# Fitting a minibinder to a DUF2007 protein

An isoleucine, its greasy side chain offered from a helix and ringed by lysines and aspartates, marks the site considered here. It belongs to the target, a DUF2007 domain-containing protein from Bacteroidota.

Target sequence: MKENWIKIYSSQDLVKVKIAEDVLKQNGIESHILNKPDSMLPMLGEAELYTLPEKAEAARKVLQENDMLD

Starting minibinder, 81 residues: SPEAARREREFVKQIVEFVQRLVRANGLPAALERELERALNKGPRARAATRLVIEEIIRRYGGRISKKDLKLMKRAAHLLQ

Modelled complex:
């Protein structure tokens, strides 16, 4: 995890997190995926998407506009 | 490099498995899951073959897929461009 970056999205489905990263990239917002597999039950692990704190509000808005947030 | 090729195949496999789940969730023919598996096994061409299969599923079955899942399927195909 990059220092001071904050989590803005997560899913047990890694592909959804990759999609969200791509959506942010298309909107000029840098992000980073952290894949956290559950060591005993890998299907219960989560992938997480992080961005810079100053980009977080814009990133959430972009994801909302693209139907990635519930 | 061999490591890049391995990462590429793992990525394409993740996409195939994701789309296979969408196929099942929308009651689409099981043959589509097999078509995705065949595309994954095309070696260096697996990425392109998988994208083409996904695009064909969208074209032929889009009316039977939920709007949310159709959007996810289109976005998954875009990741393979």
């Amino acid at each position: 995890m990059k220092e001071n970056w904050i989590k803005i999205y997560s899913s047990q489905d890694l592909v959804k997190v990759k999609i969200a990263e791509d959506v942010l990239k298309q909107n000029g917002i840098e992000s980073h995926i952290l894949n956290k597999p559950d060591s005993m039950l890998p299907m219960l692990g989560e992938a997480e998407l992080y961005t810079l704190p100053e980009k977080a509000e814009a990133a959430r808005k972009v994801l909302q506009e693209n139907d990635m947030l519930d | 490099s061999p490591e890049a090729a391995r990462r590429e195949r793992e990525f394409v496999k993740q996409i195939v498995e994701f789309v296979q789940r969408l196929v099942r969730a929308n009651g689409l023919p099981a043959a589509l899951e097999r078509e995705l598996e065949r595309a994954l096994n095309k070696g260096p061409r697996a990425r392109a073959a998988t994208r083409l299969v996904i695009e064909e599923i969208i074209r032929r079955y889009g009316g039977r897929i939920s709007k949310k899942d159709l959007k996810l399927m289109k976005r998954a195909a875009h990741l393979l461009q």

Binder helices 1 and 4 face this isoleucine, target I19, and its neighbours. Each mutant is made from the best binder so far, the working design, and compared with it. All structures and outcomes are computed predictions, not laboratory measurements.

## 1. F18V/L72T

Problem: What happens when F18V/L72T shrinks a side chain on each of binder helices 1 and 4?

Solution: The pair is predicted to be strongly deleterious. Binder F18 rests on target D13, V15 and K16, while binder L72 grazes target K16 and I19. The mutant has no reliable placement, possibly because it covers too little nonpolar surface.

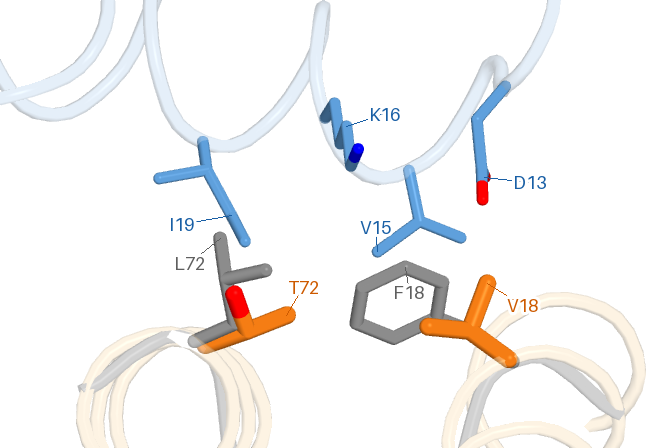
F18V/L72T overlaid on the working design's pose, with old side chains gray, new ones orange and target D13, V15, K16 and I19 blue. Each close-up shows one of several predicted models, with close polar atoms joined by dashes; a bond that most other predictions lack is treated as absent in the text.

## 2. R21P/L72V

Problem: How does the binder fare with R21P/L72V?

Solution: It scores far below the working design, and its position becomes uncertain. Proline cannot replace binder R21's salt bridge to target D13 and may distort helix 1, though shortening binder L72 could also matter.

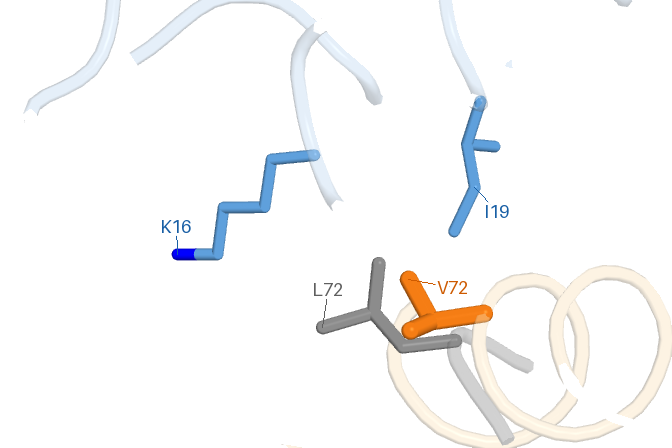
L72V beside target K16 and I19.

## 3. L72K/R75W

Problem: What does L72K/R75W do on binder helix 4?

Solution: The modelled interaction gets much weaker. Binder R75 lies against target I19 and hydrogen-bonds to target N66, whereas the mutant finds no clear fit. Tryptophan may not reproduce those bonds, and the new lysine may repel target K16.

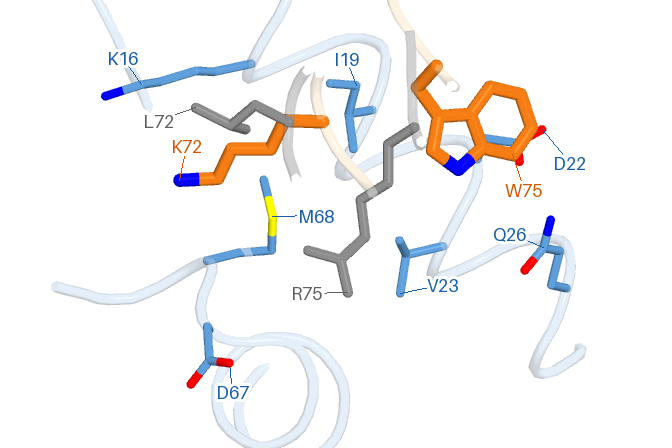
L72K/R75W with target K16, I19, D22, V23 and Q26.

## 4. R21K/R75H

Problem: What follows from replacing two binder arginines with R21K/R75H?

Solution: The pair is predicted to be beneficial and is carried forward. Binder K21 preserves the salt bridge to target D13. Binder H75 stays against target I19 but gives up arginine's hydrogen bonds to target N66. A compact ring may suit this spot, although neither mutation is tested alone.

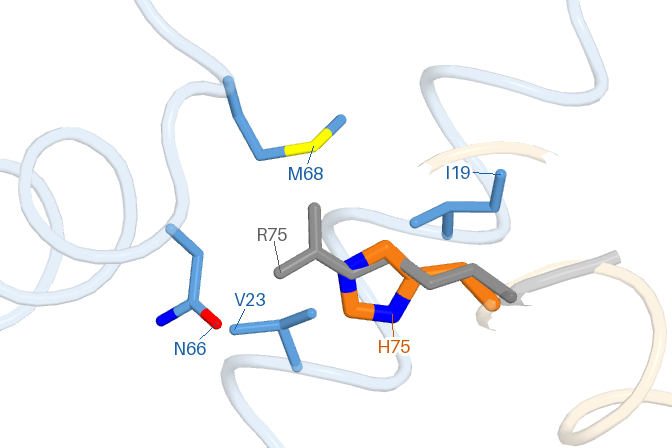
R75H with target I19, V23, N66 and M68.

## 5. A5M/A48E/R60K

Problem: What is the effect of A5M/A48E/R60K, on binder helices 1 and 3?

Solution: The mutant scores above the working design and replaces it. None of these positions touches the target consistently, before or after, and binder L72 loses its contact with target K16. The contacts do not explain the gain.

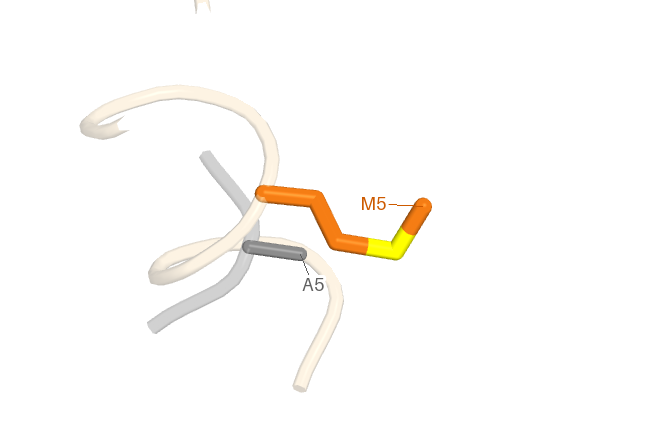
A5M, with no target residue near enough to draw.

## 6. F18Q/L79E

Problem: How does the interface respond to the polar side chains of F18Q/L79E?

Solution: This is expected to be a much weaker binder, with no dependable binding geometry. In the working design, binder F18 and L79 both touch target I19. Polar replacements probably cover it poorly, and glutamate may repel target D22, which the leucine also touches.

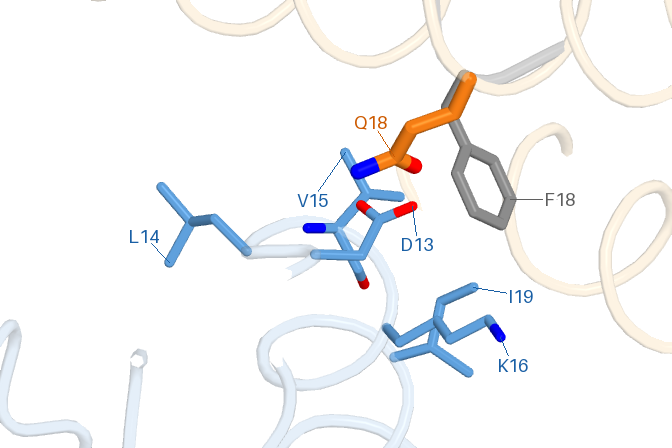
F18Q overlaid on the working design's pose, with target D13, L14, V15, K16 and I19.

## 7. I15F/F18L

Problem: What if I15F/F18L moves the aromatic ring one turn along binder helix 1?

Solution: The move is predicted to be very harmful. Binder F15 still meets target V15, but binder L18 lacks the old ring's contact with target I19. New packing elsewhere, against target L14, K16 and D67, apparently does not compensate.

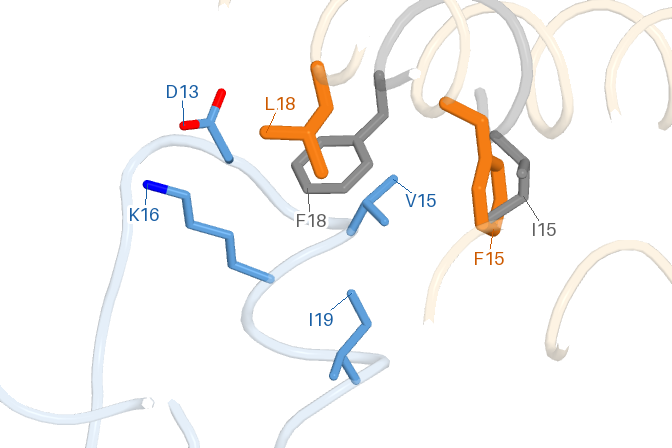
I15F/F18L with target D13, V15, K16 and I19.

## 8. F18W/H75Y

Problem: How do the larger rings of F18W/H75Y compare?

Solution: They score far below the working design, leaving the complex poorly defined. Binder F18 and H75 both already reach target I19, so extra bulk may crowd that area.

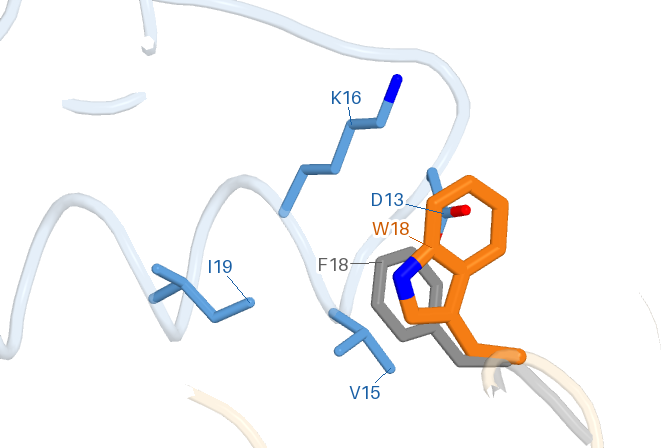
F18W overlaid on the working design's pose, with target D13, V15, K16 and I19.

## 9. F11H/V53A

Problem: What comes of F11H/V53A, on binder helices 1 and 3?

Solution: The modelled interaction gets stronger, and both mutations are kept. Binder H11 lies against target K18 as phenylalanine does, and adds a hydrogen bond to it. Binder H78 gains contact with target Q26, while binder K68 loses its salt bridge to target D70. The new bond is a plausible cause, but V53A may contribute despite making no lasting target contact.

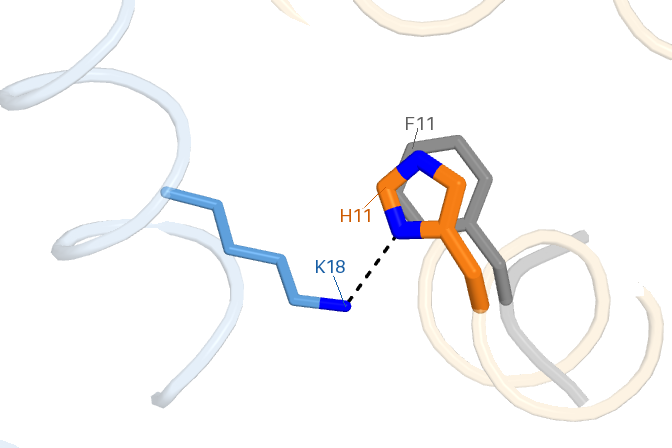
F11H beside target K18.

## 10. Q14F/K71R

Problem: Where does Q14F/K71R leave the binder?

Solution: The pair is predicted to be highly deleterious, and no convincing complex emerges. Phenylalanine cannot make binder Q14's hydrogen bond to target K18. Arginine could in principle retain binder K71's salt bridge to target D67, making Q14F the likelier, though unproven, cause.

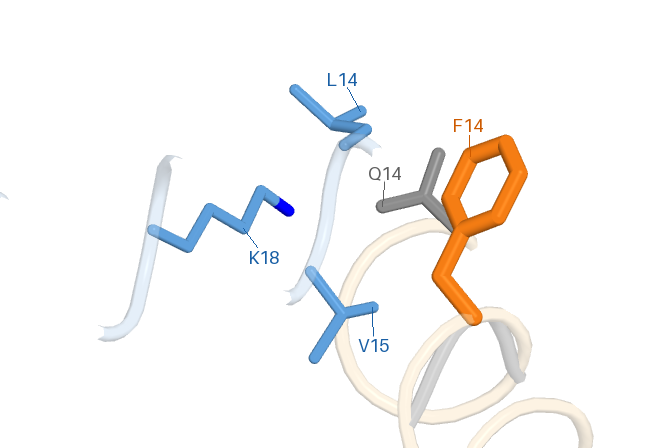
Q14F overlaid on the working design's pose, with target L14, V15 and K18.

## 11. F18M/L79W

Problem: What happens when F18M/L79W reshapes two hydrophobic binder side chains?

Solution: The modelled interaction gets far weaker, with no settled orientation. Flexible methionine may be a poor substitute for binder F18's flat ring, and tryptophan may not fit where binder L79 nestles among target K18, I19 and D22.

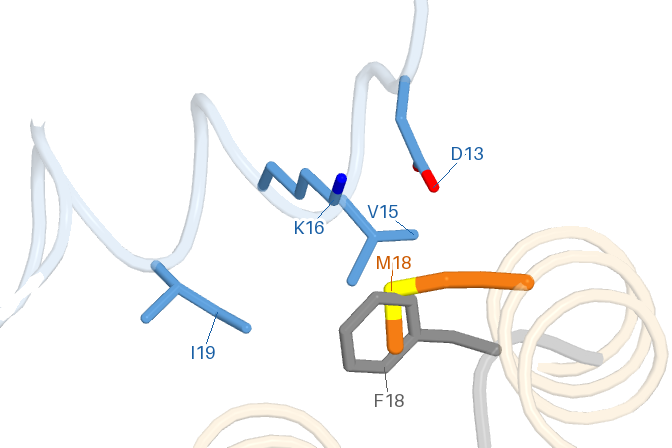
F18M with target D13, V15, K16 and I19.

## 12. I15M/F18S/H75F

Problem: How does I15M/F18S/H75F perform?

Solution: It is expected to be a far weaker binder and cannot be placed with confidence. Binder I15, F18 and H75 together cover target V15 and I19. Small, polar serine probably leaves a gap, though the other mutations may share the blame.

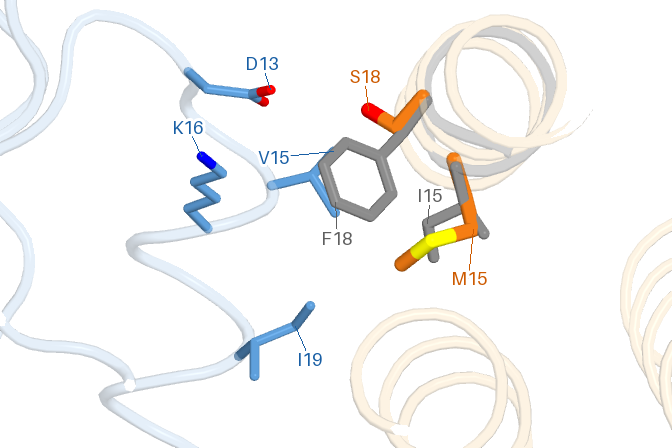
I15M/F18S overlaid on the working design's pose, with target D13, V15, K16 and I19.

## 13. F18T/L72K/A76R

Problem: What results from F18T/L72K/A76R, which adds positive charge to binder helix 4?

Solution: The set is predicted to be very harmful, and the binding mode becomes unclear. All three original residues touch or skim target I19. Threonine offers less surface than phenylalanine, and the new charges may sit badly near target K16 and K18.

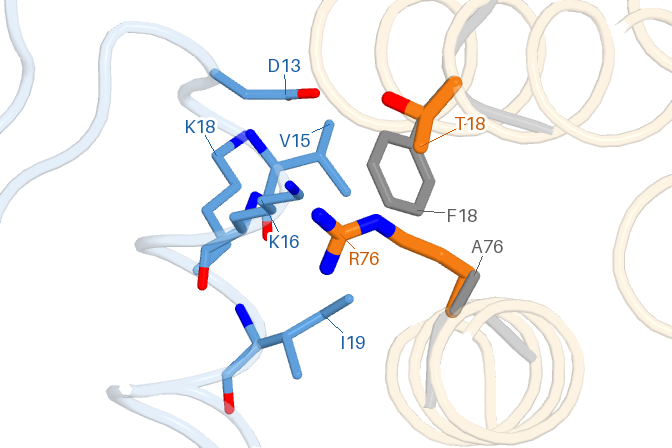
F18T/A76R overlaid on the working design's pose, with target D13, V15, K16, K18 and I19.

## 14. H75Y/H78K

Problem: What if H75Y/H78K replaces two histidines on binder helix 4?

Solution: The mutant scores below the working design. Binder Y75 keeps target I19, reaches target V23 and hydrogen-bonds to target N66, while binder K78 turns a hydrogen bond with target D22 into a salt bridge. However, binder position 78 leaves target Q26 and binder F18 leaves target I19, losses that may outweigh the gains.

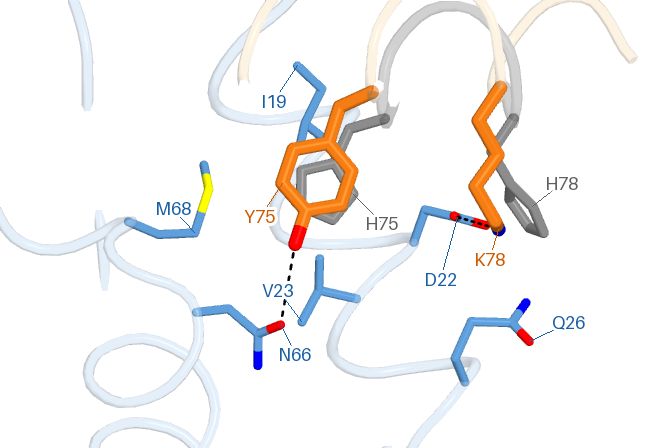
H75Y/H78K with target I19, D22, V23, Q26 and N66.

## 15. I15Y/A76Y

Problem: How does the site receive the tyrosines of I15Y/A76Y?

Solution: They are predicted to be strongly deleterious, yielding no trustworthy arrangement. Binder I15 sits against target V15, and binder A76 just brushes target I19. Large rings here may prop the proteins apart.

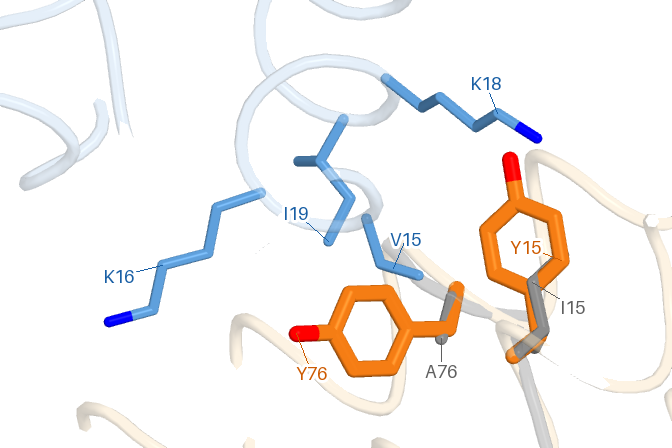
I15Y/A76Y overlaid on the working design's pose, with target V15, K16, K18 and I19.

## 16. H11K/Q14L/H75F

Problem: What does H11K/Q14L/H75F change?

Solution: The modelled interaction gets weaker. Binder F75 extends beyond target I19 to target V23 and N66, but binder positions 11 and 14 lose their hydrogen bonds to target K18. The new lysine, perhaps repelled, makes no lasting contact, and the leucine only grazes target L14 and V15.

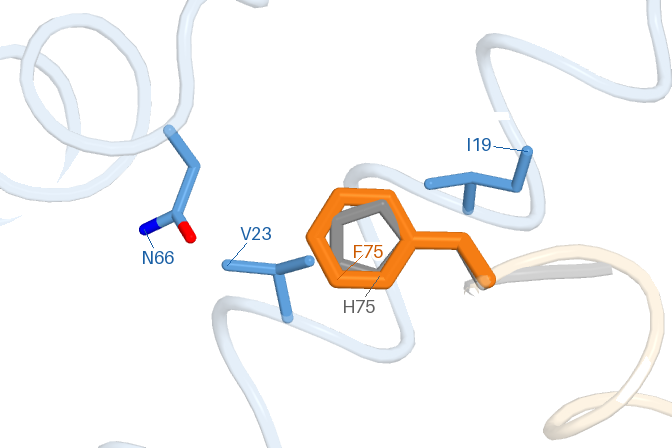
H75F with target I19, V23 and N66.

## 17. H75L/A76I/H78Y

Problem: What happens when H75L/A76I/H78Y makes binder helix 4 more hydrophobic?

Solution: The mutant scores far below the working design, and its placement is unresolved. Leucine and isoleucine may fit poorly over target I19, and tyrosine may disturb binder H78's hydrogen bond to target D22.

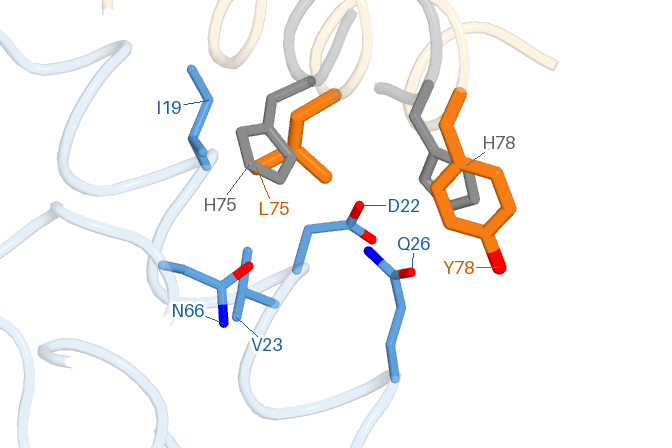
H75L/H78Y overlaid on the working design's pose, with target I19, D22, V23, Q26 and N66.

## 18. H11F/H75R

Problem: What if H11F/H75R restores two starting residues?

Solution: The result is expected to be a weaker binder. Binder R75 regains a hydrogen bond to target N66, and binder K68 its salt bridge to target D70. Yet target K18 loses its hydrogen bonds to binder positions 11 and 14, binder F18 leaves target I19, and binder H78 leaves target Q26. These losses seem to matter more.

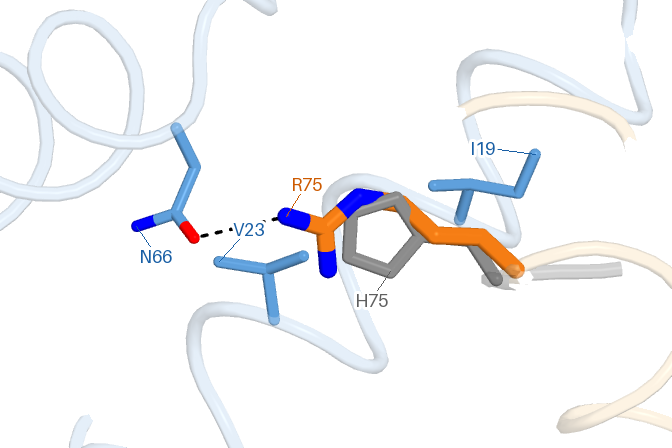
H75R with target I19, V23 and N66.

## What this target wants

The best design is mutant 9, which carries A5M/F11H/R21K/A48E/V53A/R60K/R75H. It scores far above the start, and its interface is predicted with confidence.

Final sequence: SPEAMRREREHVKQIVEFVQKLVRANGLPAALERELERALNKGPRAREATRLAIEEIIRKYGGRISKKDLKLMKHAAHLLQ

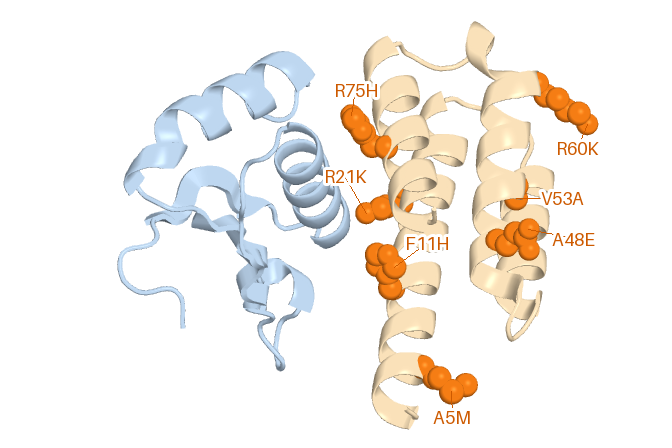
The final complex, with the target pale blue, the binder pale orange and side chains that differ from the start as orange spheres.

Because mutations always come in groups, preferences at single positions are inferences. The predictions favor a hydrophobic centre in which binder I15, F18 and L79 cover target V15 and I19. Every mutant replacing binder F18 scores far lower, whether the substitute is smaller, larger or polar. At binder position 75 they favor a compact histidine against target I19; mutants whose longer side chains reach target N66 still score lower.

Around that centre, they favor polar partners: binder H11 and Q14 hydrogen-bonding to target K18, binder H78 hydrogen-bonding to target D22, and binder K21 and K71 pairing with target D13 and D67, respectively.

They disfavor proline within binder helix 1, larger side chains at binder positions 15, 76 and 79, shortening binder L72, and new charges beside target I19. They also argue against buying contacts at the rim at the cost of the hydrogen bonds to target K18 or binder F18's reach to target I19.